# Substitutions in a minibinder against a Stenotrophomonas protein

Our target was a pyridoxamine 5'-phosphate oxidase family protein from Stenotrophomonas, possibly a single domain of it: MPNSPAFSERIDALLAEFHVLSLAACDGDRQWAAPLFYVFDPARTRLVLVTDPATEHGTLMLRNSEVVVTVAGGGADIGQLRGLQMRGHATPIAQARTDGGAVLYQQRFKPPVALSPVYWQFVPSWIKATDNRVRFGYKERWPQQ

The starting design was a 79-residue minibinder: GDEEREALKEAVIAFLQAELADLVENGMPNMEEDEVDEEDESPAAEATRRAKKLLKLLERVKATDDIDEIKEILAEALQ

Computed backbone of the complex, before any changes:
Amino acid sequence: MPNSPAFSERIDALLAEFHVLSLAACDGDRQWAAPLFYVFDPARTRLVLVTDPATEHGTLMLRNSEVVVTVAGGGADIGQLRGLQMRGHATPIAQARTDGGAVLYQQRFKPPVALSPVYWQFVPSWIKATDNRVRFGYKERWPQQ
Amino acid sequence: GDEEREALKEAVIAFLQAELADLVENGMPNMEEDEVDEEDESPAAEATRRAKKLLKLLERVKATDDIDEIKEILAEALQ
Repeated sequence: MPNSPAFSERIDALLAEFHVLSLAACDGDRQWAAPLFYVFDPARTRLVLVTDPATEHGTLMLRNSEVVVTVAGGGADIGQLRGLQMRGHATPIAQARTDGGAVLYQQRFKPPVALSPVYWQFVPSWIKATDNRVRFGYKERWPQQ
Repeated sequence: GDEEREALKEAVIAFLQAELADLVENGMPNMEEDEVDEEDESPAAEATRRAKKLLKLLERVKATDDIDEIKEILAEALQ
């Protein structure tokens, strides 16, 4: 697997702060968005999530792995608004029982094994971070340059 | 429903075809080899075994109208 450049400390902290992302998938003129629990897997510079391949977004991701993803927080206070807007690829994780990121997800959320959860990785290709706590409208991009 | 089954079927076909295309480009399997020594752990032997597995799964998914079998095929592809 190719190695992505490491995220900044700010992006790492933002990814670690939250546990639900919004994902939008598309293929041609079909599209669907869903909220999903996730874990940040810093060792592999990716997010790990669980969702059923038979859902609207699941079938779209199987056909076209390109997705957009957001994470946001701060509630109604504009000065606390922070989050990430991301583009990247979502693909199923092979051999999830021994995958280090899938193990992190299992440890965090403990999805029932009886549901036979399907694990996916989201690998960002581009991130725009917003963090109004630094100053109103503060932005940071990854990769830089 | 019938729409859900067909959507999943087409999605799994596309996924398997993409996996196979990537494997051929990067793994260099011997697509004409009928038997691969199970003890051969070389990258090319592993790519050949994977390619044969994906081809069999692709035949199975195209031949079935059972959504549960389609889900099993995807699960097997991820093993």

Let me walk you around the site. The binder's first helix laid L8, A11, A14 and F15 across target residues P53, A54, T59, L62, R63 and P92. Its third helix rested L74 and L78 on those two prolines, and its final residues hydrogen-bonded to target Q95.

Nobody measured binding; every structure and outcome I describe was a computed prediction. Each mutant was built from, and compared with, the best design so far, which I call the incumbent.

## A11G, F15Y and L78E

We began with three interface substitutions. Binder A11 had touched target T59, L62 and R63, and F15 target L62 and P92. Binder L78 had rested on target P92 and shared a backbone hydrogen bond with Q95.

The mutant's predicted grip loosened sharply, and it could not be placed reliably on the target. Glycine may have destabilized the helix, or the added hydroxyl and charge may have suited a nonpolar patch poorly.

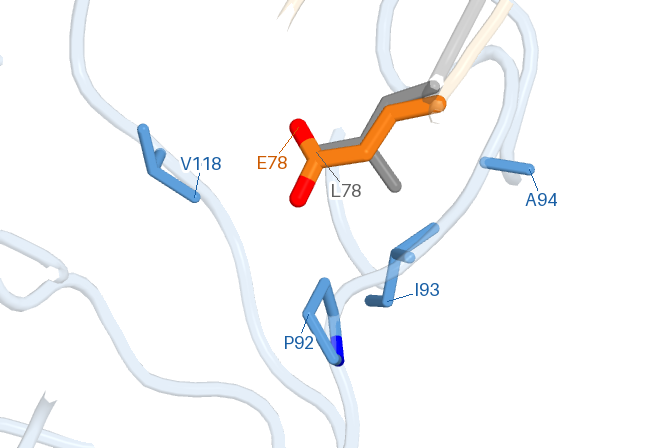
L78E overlaid on the earlier pose, with the old side chain gray, the new one orange, and target P92, I93, A94 and V118 blue. Only one of the repeated predictions is pictured each time, with dashes for its possible hydrogen bonds; the discussion ignores those that don't recur across predictions.

## D22A, G27Y and N30E

Binder D22 sat in the first helix, G27 and N30 in the following loop, and none kept contact with the target.

With these substitutions included, the binder was predicted to underperform the incumbent badly. No dependable binding arrangement emerged. The contacts offered no explanation, though losing a flexible glycine might have strained the loop.

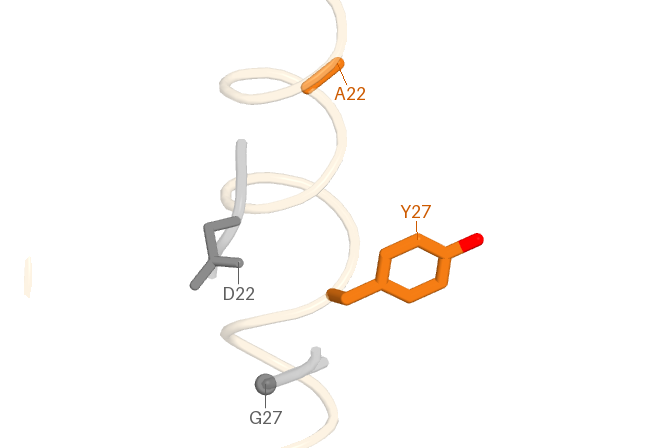
D22A and G27Y overlaid on the earlier pose, with no target residue near enough to draw.

## Q17H and E25W

These substitutions also fell away from the interface, at first-helix positions that had no lasting target partner.

If I had to sum up the prediction in a word, it'd be worse, and by a wide margin. The binder's placement became uncertain. Perhaps an exposed tryptophan was unfavorable, but nothing at the interface accounted for the loss.

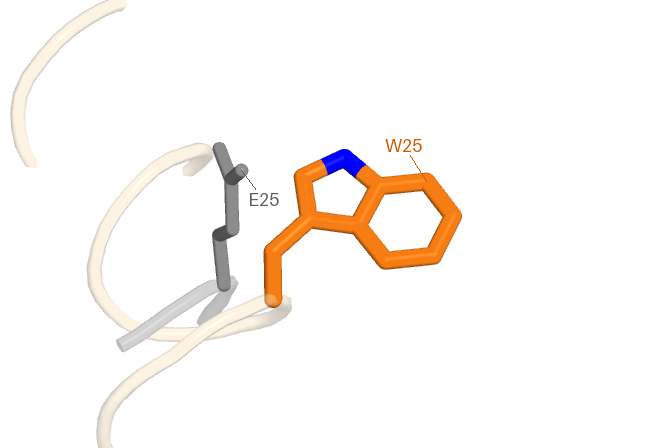
E25W overlaid on the earlier pose, with no target residue in range.

## E10Q and L78I

Binder E10 had only grazed target R63, while binder L78 had engaged target P92 and Q95.

Predicted binding by this mutant trailed that of the incumbent, and its pose was too uncertain to interpret. Removing a negative charge near an arginine could have mattered, as could placing a beta-branched side chain near the helix's end.

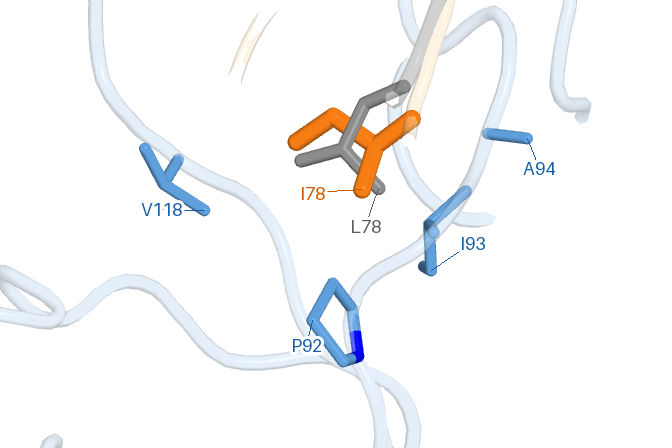
L78I beside target P92, I93, A94 and V118.

## K71R

Here we had a single substitution in the third helix, where the binder's lysine had just brushed target A54.

Against the target, the K71R form was predicted to perform better than the incumbent, and it took over. The arginine made a salt bridge with target D52, and binder L74 picked up a contact with target L62. Since lysine is also positive, I inferred that arginine's reach and broad guanidinium group suited the aspartate better.

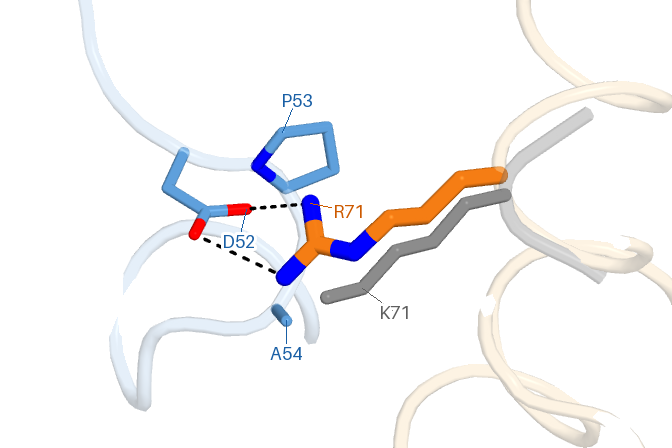
K71R beside target D52, P53 and A54.

## E4A, A11E and R71W

In the incumbent, E4 lay against target A54, A11 against target T59, L62 and R63, and R71 paired with target D52.

The modelled grip loosened greatly, leaving no trustworthy pose. Tryptophan could not supply the salt bridge, and glutamate probably crowded the alanine's space, but I could not apportion the blame among the three.

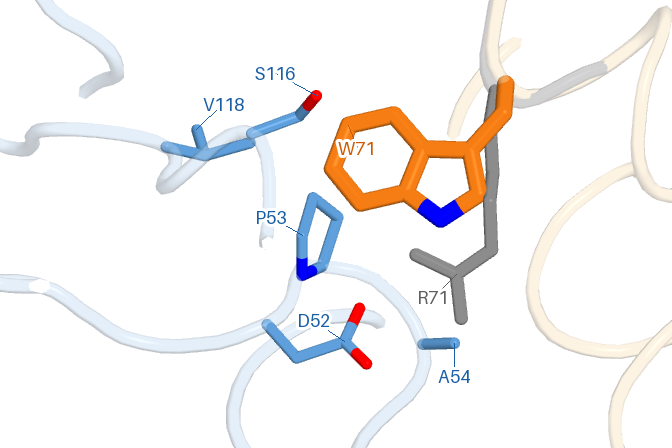
R71W overlaid on the earlier pose, near target D52, P53, A54, S116 and V118.

## A14S and L74F

Binder A14 had leaned on target R63, and binder L74 on target P53 and L62.

With this pair included, the binder was expected to fall far short of the incumbent. Yet the serine still touched target R63, and the phenylalanine kept both partners while adding target P92 and V118. Serine favors helices less than alanine does, but the contacts did not explain this result.

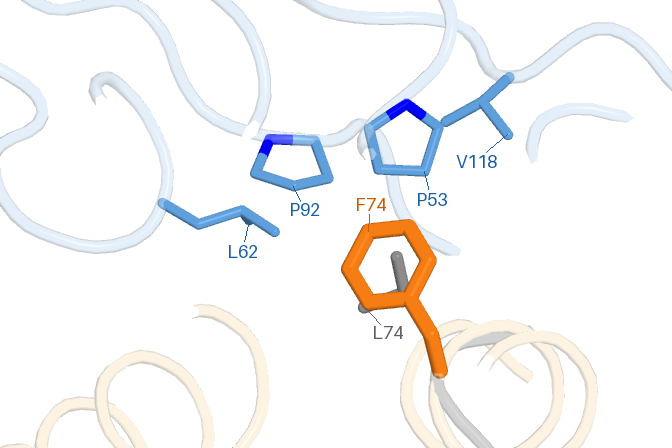
L74F among target P53, L62, P92 and V118.

## E25R and L74F

The same leucine, lying on target P53 and L62, was replaced again, now alongside binder E25, which had no regular target contact.

My word for this prediction would be better, and both substitutions joined K71R in the incumbent. Binder R25 stayed off the target, while F74 again spanned target P53, L62, P92 and V118. The ring plausibly filled that hydrophobic patch more fully. However, the previous mutant had those contacts too, so the charge reversal on this acidic binder may also have mattered.

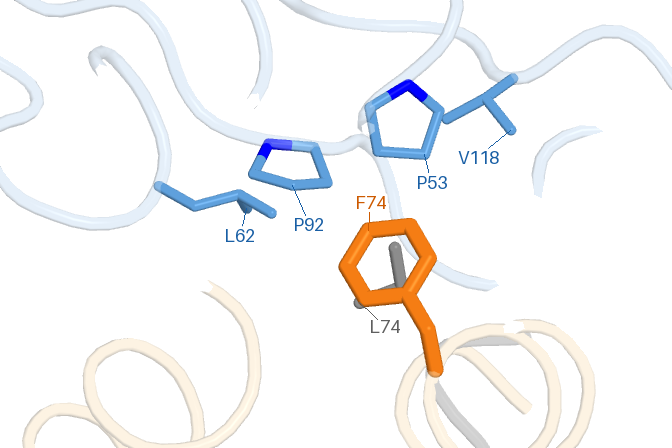
L74F with target P53, L62, P92 and V118 around it.

## A7E and L78Y

Binder A7 had scarcely reached target T59, and binder L78 still met target P92 and Q95.

Computed binding by this mutant trailed the incumbent's by a long way, with no reliable placement. Both side chains grew, so crowding at either position was a possible cause.

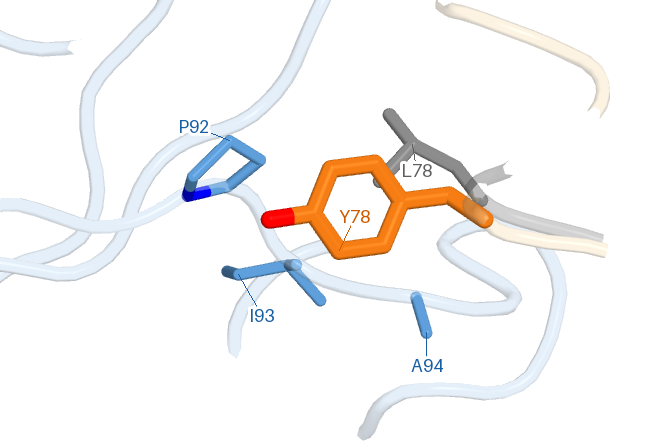
L78Y beside target P92, I93 and A94.

## A7N, Q17N and L20H

All three substitutions lay in the first helix. Binder A7 had skimmed target T59, while Q17 and L20 had no consistent partner.

Against the target, this form performed better than the incumbent in the prediction, and all three substitutions were carried forward. Binder N7 nestled against target T59 and hydrogen-bonded to R30, T59 and R63; binder N17 and H20 remained unengaged. An amide can both donate and accept hydrogen bonds, which seemed to suit this polar corner, but the gain could also have come from the other two substitutions.

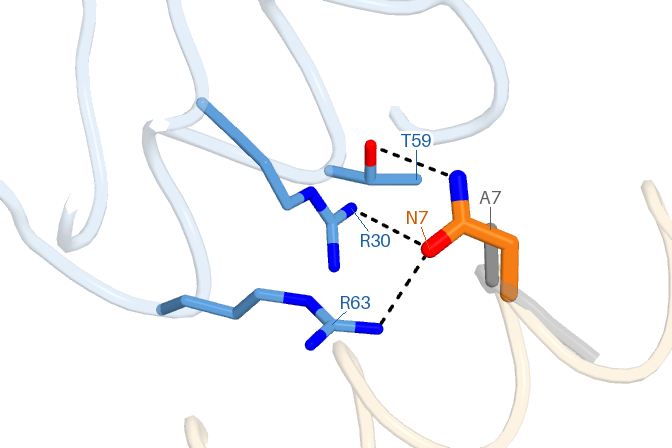
A7N beside target R30, T59 and R63.

## R71Y and L78T

Back in the third helix, R71 had held its salt bridge with target D52, and L78 its contacts with target P92 and Q95.

The mutant's predicted grip loosened. The tyrosine hydrogen-bonded to target D52 and lay against D52 and P53. The threonine kept the backbone bond to target Q95 but lost P92, and binder N7 lost its bond to target R30. Giving up a charge pair, some nonpolar packing, or both probably contributed.

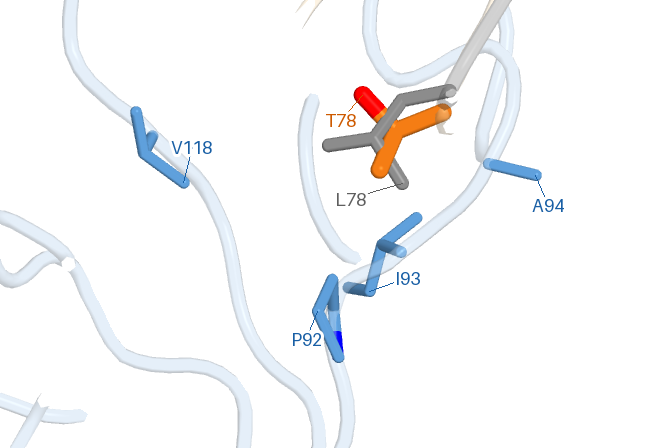
L78T near target P92, I93, A94 and V118.

## A11L, F15Y and Q79A

By now binder A11 touched target T59 and L62. Binder F15 covered target L62 and P92, and Q79 made a backbone hydrogen bond to target Q95.

With this trio included, the binder was predicted to underperform the incumbent severely, and its position could not be settled. I suspected that leucine was too large for the alanine's slot, or that the tyrosine hydroxyl was unwelcome.

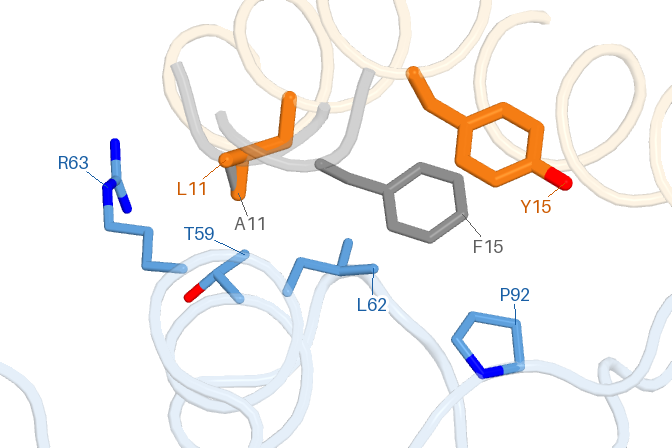
A11L and F15Y beside target T59, L62, R63 and P92.

## A14S

This time the binder alanine resting on target R63 was substituted alone.

In a word, the prediction was neutral, and the incumbent stayed. The serine preserved that contact, although the hydrogen bonds from binder N7 to target R30 and binder Q79 to target Q95 disappeared. Serine seemed tolerable in this background, which made it hard to blame it alone for the earlier loss with L74F.

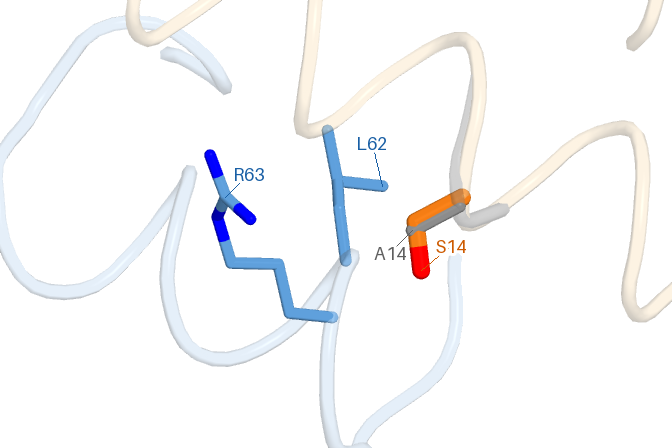
A14S beside target L62 and R63.

## N7A, G27Y and R71K

Two reversions accompanied a loop substitution. Binder N7 had bonded to target R30, T59 and R63, R71 had paired with target D52, and G27 had stayed clear of the interface.

Modelled binding by this mutant fell behind the incumbent's. The alanine only grazed target T59, and neither lysine nor tyrosine held a contact, though binder A11 regained target R63. The missing salt bridge was my leading suspect, because K71R had helped on its own.

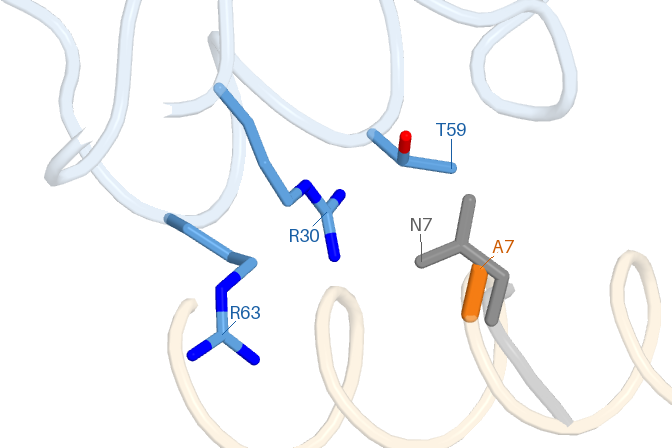
N7A near target R30, T59 and R63.

## E10K, A14E and F15Y

Binder E10 had by now formed a salt bridge with target R63, which binder A14 also touched. Binder F15 lay on target L62 and P92.

Against the target, this form was predicted to perform far worse than the incumbent. The lysine put a positive charge against target R63, while the new glutamate touched and salt-bridged that arginine. The tyrosine kept the phenylalanine's partners. Binder L8 and A11 gained target T59 and R63 respectively, and binder N7 lost target R30.

Charge repulsion was a plausible cause. Still, every mutant carrying F15Y had fared very poorly, so the hydroxyl remained under suspicion.

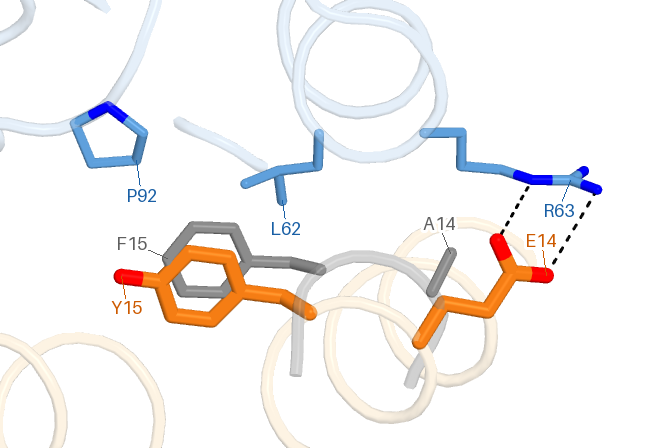
F15Y and A14E beside target L62, R63 and P92.

## E3A

Binder E3, near the start of the first helix, had no persistent target contact.

The predicted grip neither tightened nor loosened appreciably, so the incumbent remained. The alanine found no partner either, suggesting that this side chain mattered little.

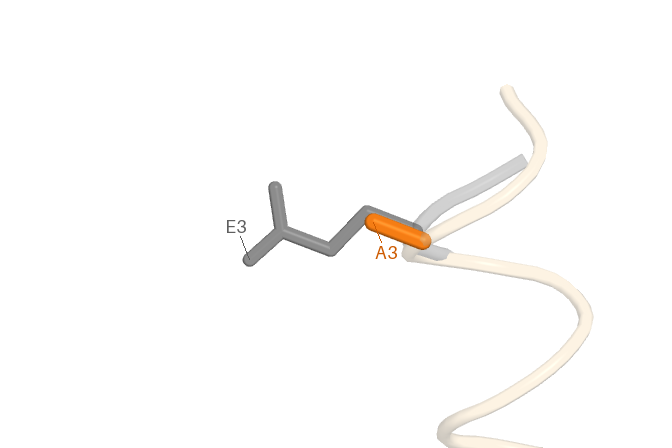
E3A, with no target residue close enough to show.

## N7S

This substitution shortened the binder asparagine that had hydrogen-bonded to target R30, T59 and R63.

With N7S included, the binder was expected to track the incumbent closely, and the asparagine was retained. The serine made none of those bonds and only brushed target T59. I inferred that the network contributed less than its appearance suggested.

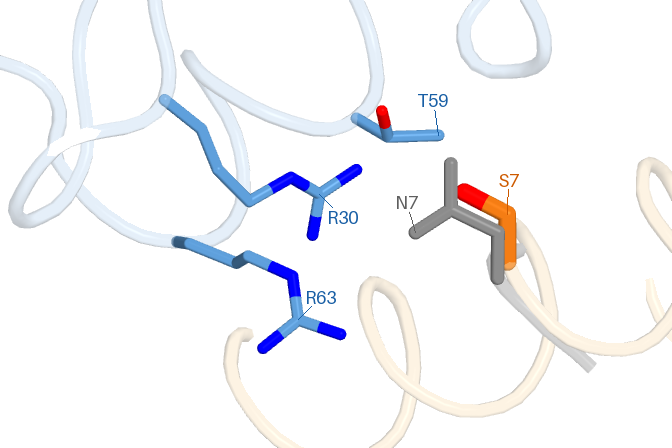
N7S beside target R30, T59 and R63.

## What the predictions favored

The best design carried A7N, Q17N, L20H, E25R, K71R and L74F. It had a confidently modelled interface and was predicted to bind far better than the start: GDEERENLKEAVIAFLNAEHADLVRNGMPNMEEDEVDEEDESPAAEATRRAKKLLKLLERVKATDDIDEIREIFAEALQ

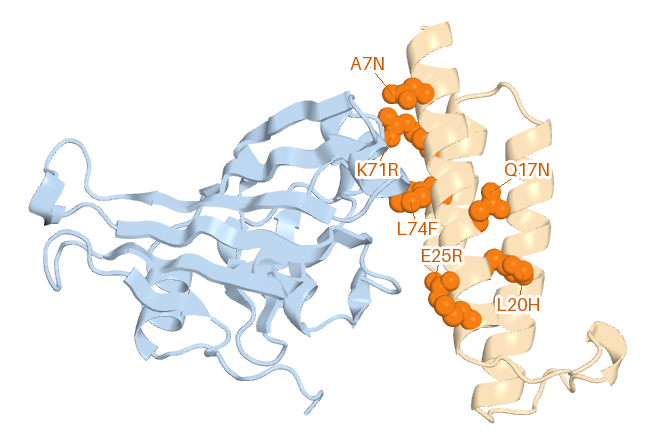
The final complex, with the target pale blue, the binder pale orange, and side chains that differ from the start as orange spheres.

So what did this target want? The predictions most clearly favored arginine at binder position 71, facing target D52, the only improvement isolated by a single substitution. They also favored a nonpolar face: L8 on target P53 and A54, F15 on target L62 and P92, and L78 on target P92, with its backbone bonded to Q95. Binder F74 extended that face to target V118, although its outcome depended on the accompanying substitution.

Along the first helix, the favored design kept alanine at 11, a small residue at 14, and glutamate at 10 opposite target R63. Position 7 accepted asparagine or serine about equally.

The predictions argued against positive charge at 10, glycine or bulk at 11, tyrosine at 15, and replacing R71 or L78, though these warnings came largely from combined substitutions. They also called for care away from the interface, where some substitutions brought large predicted losses at positions that had held no contact with the target.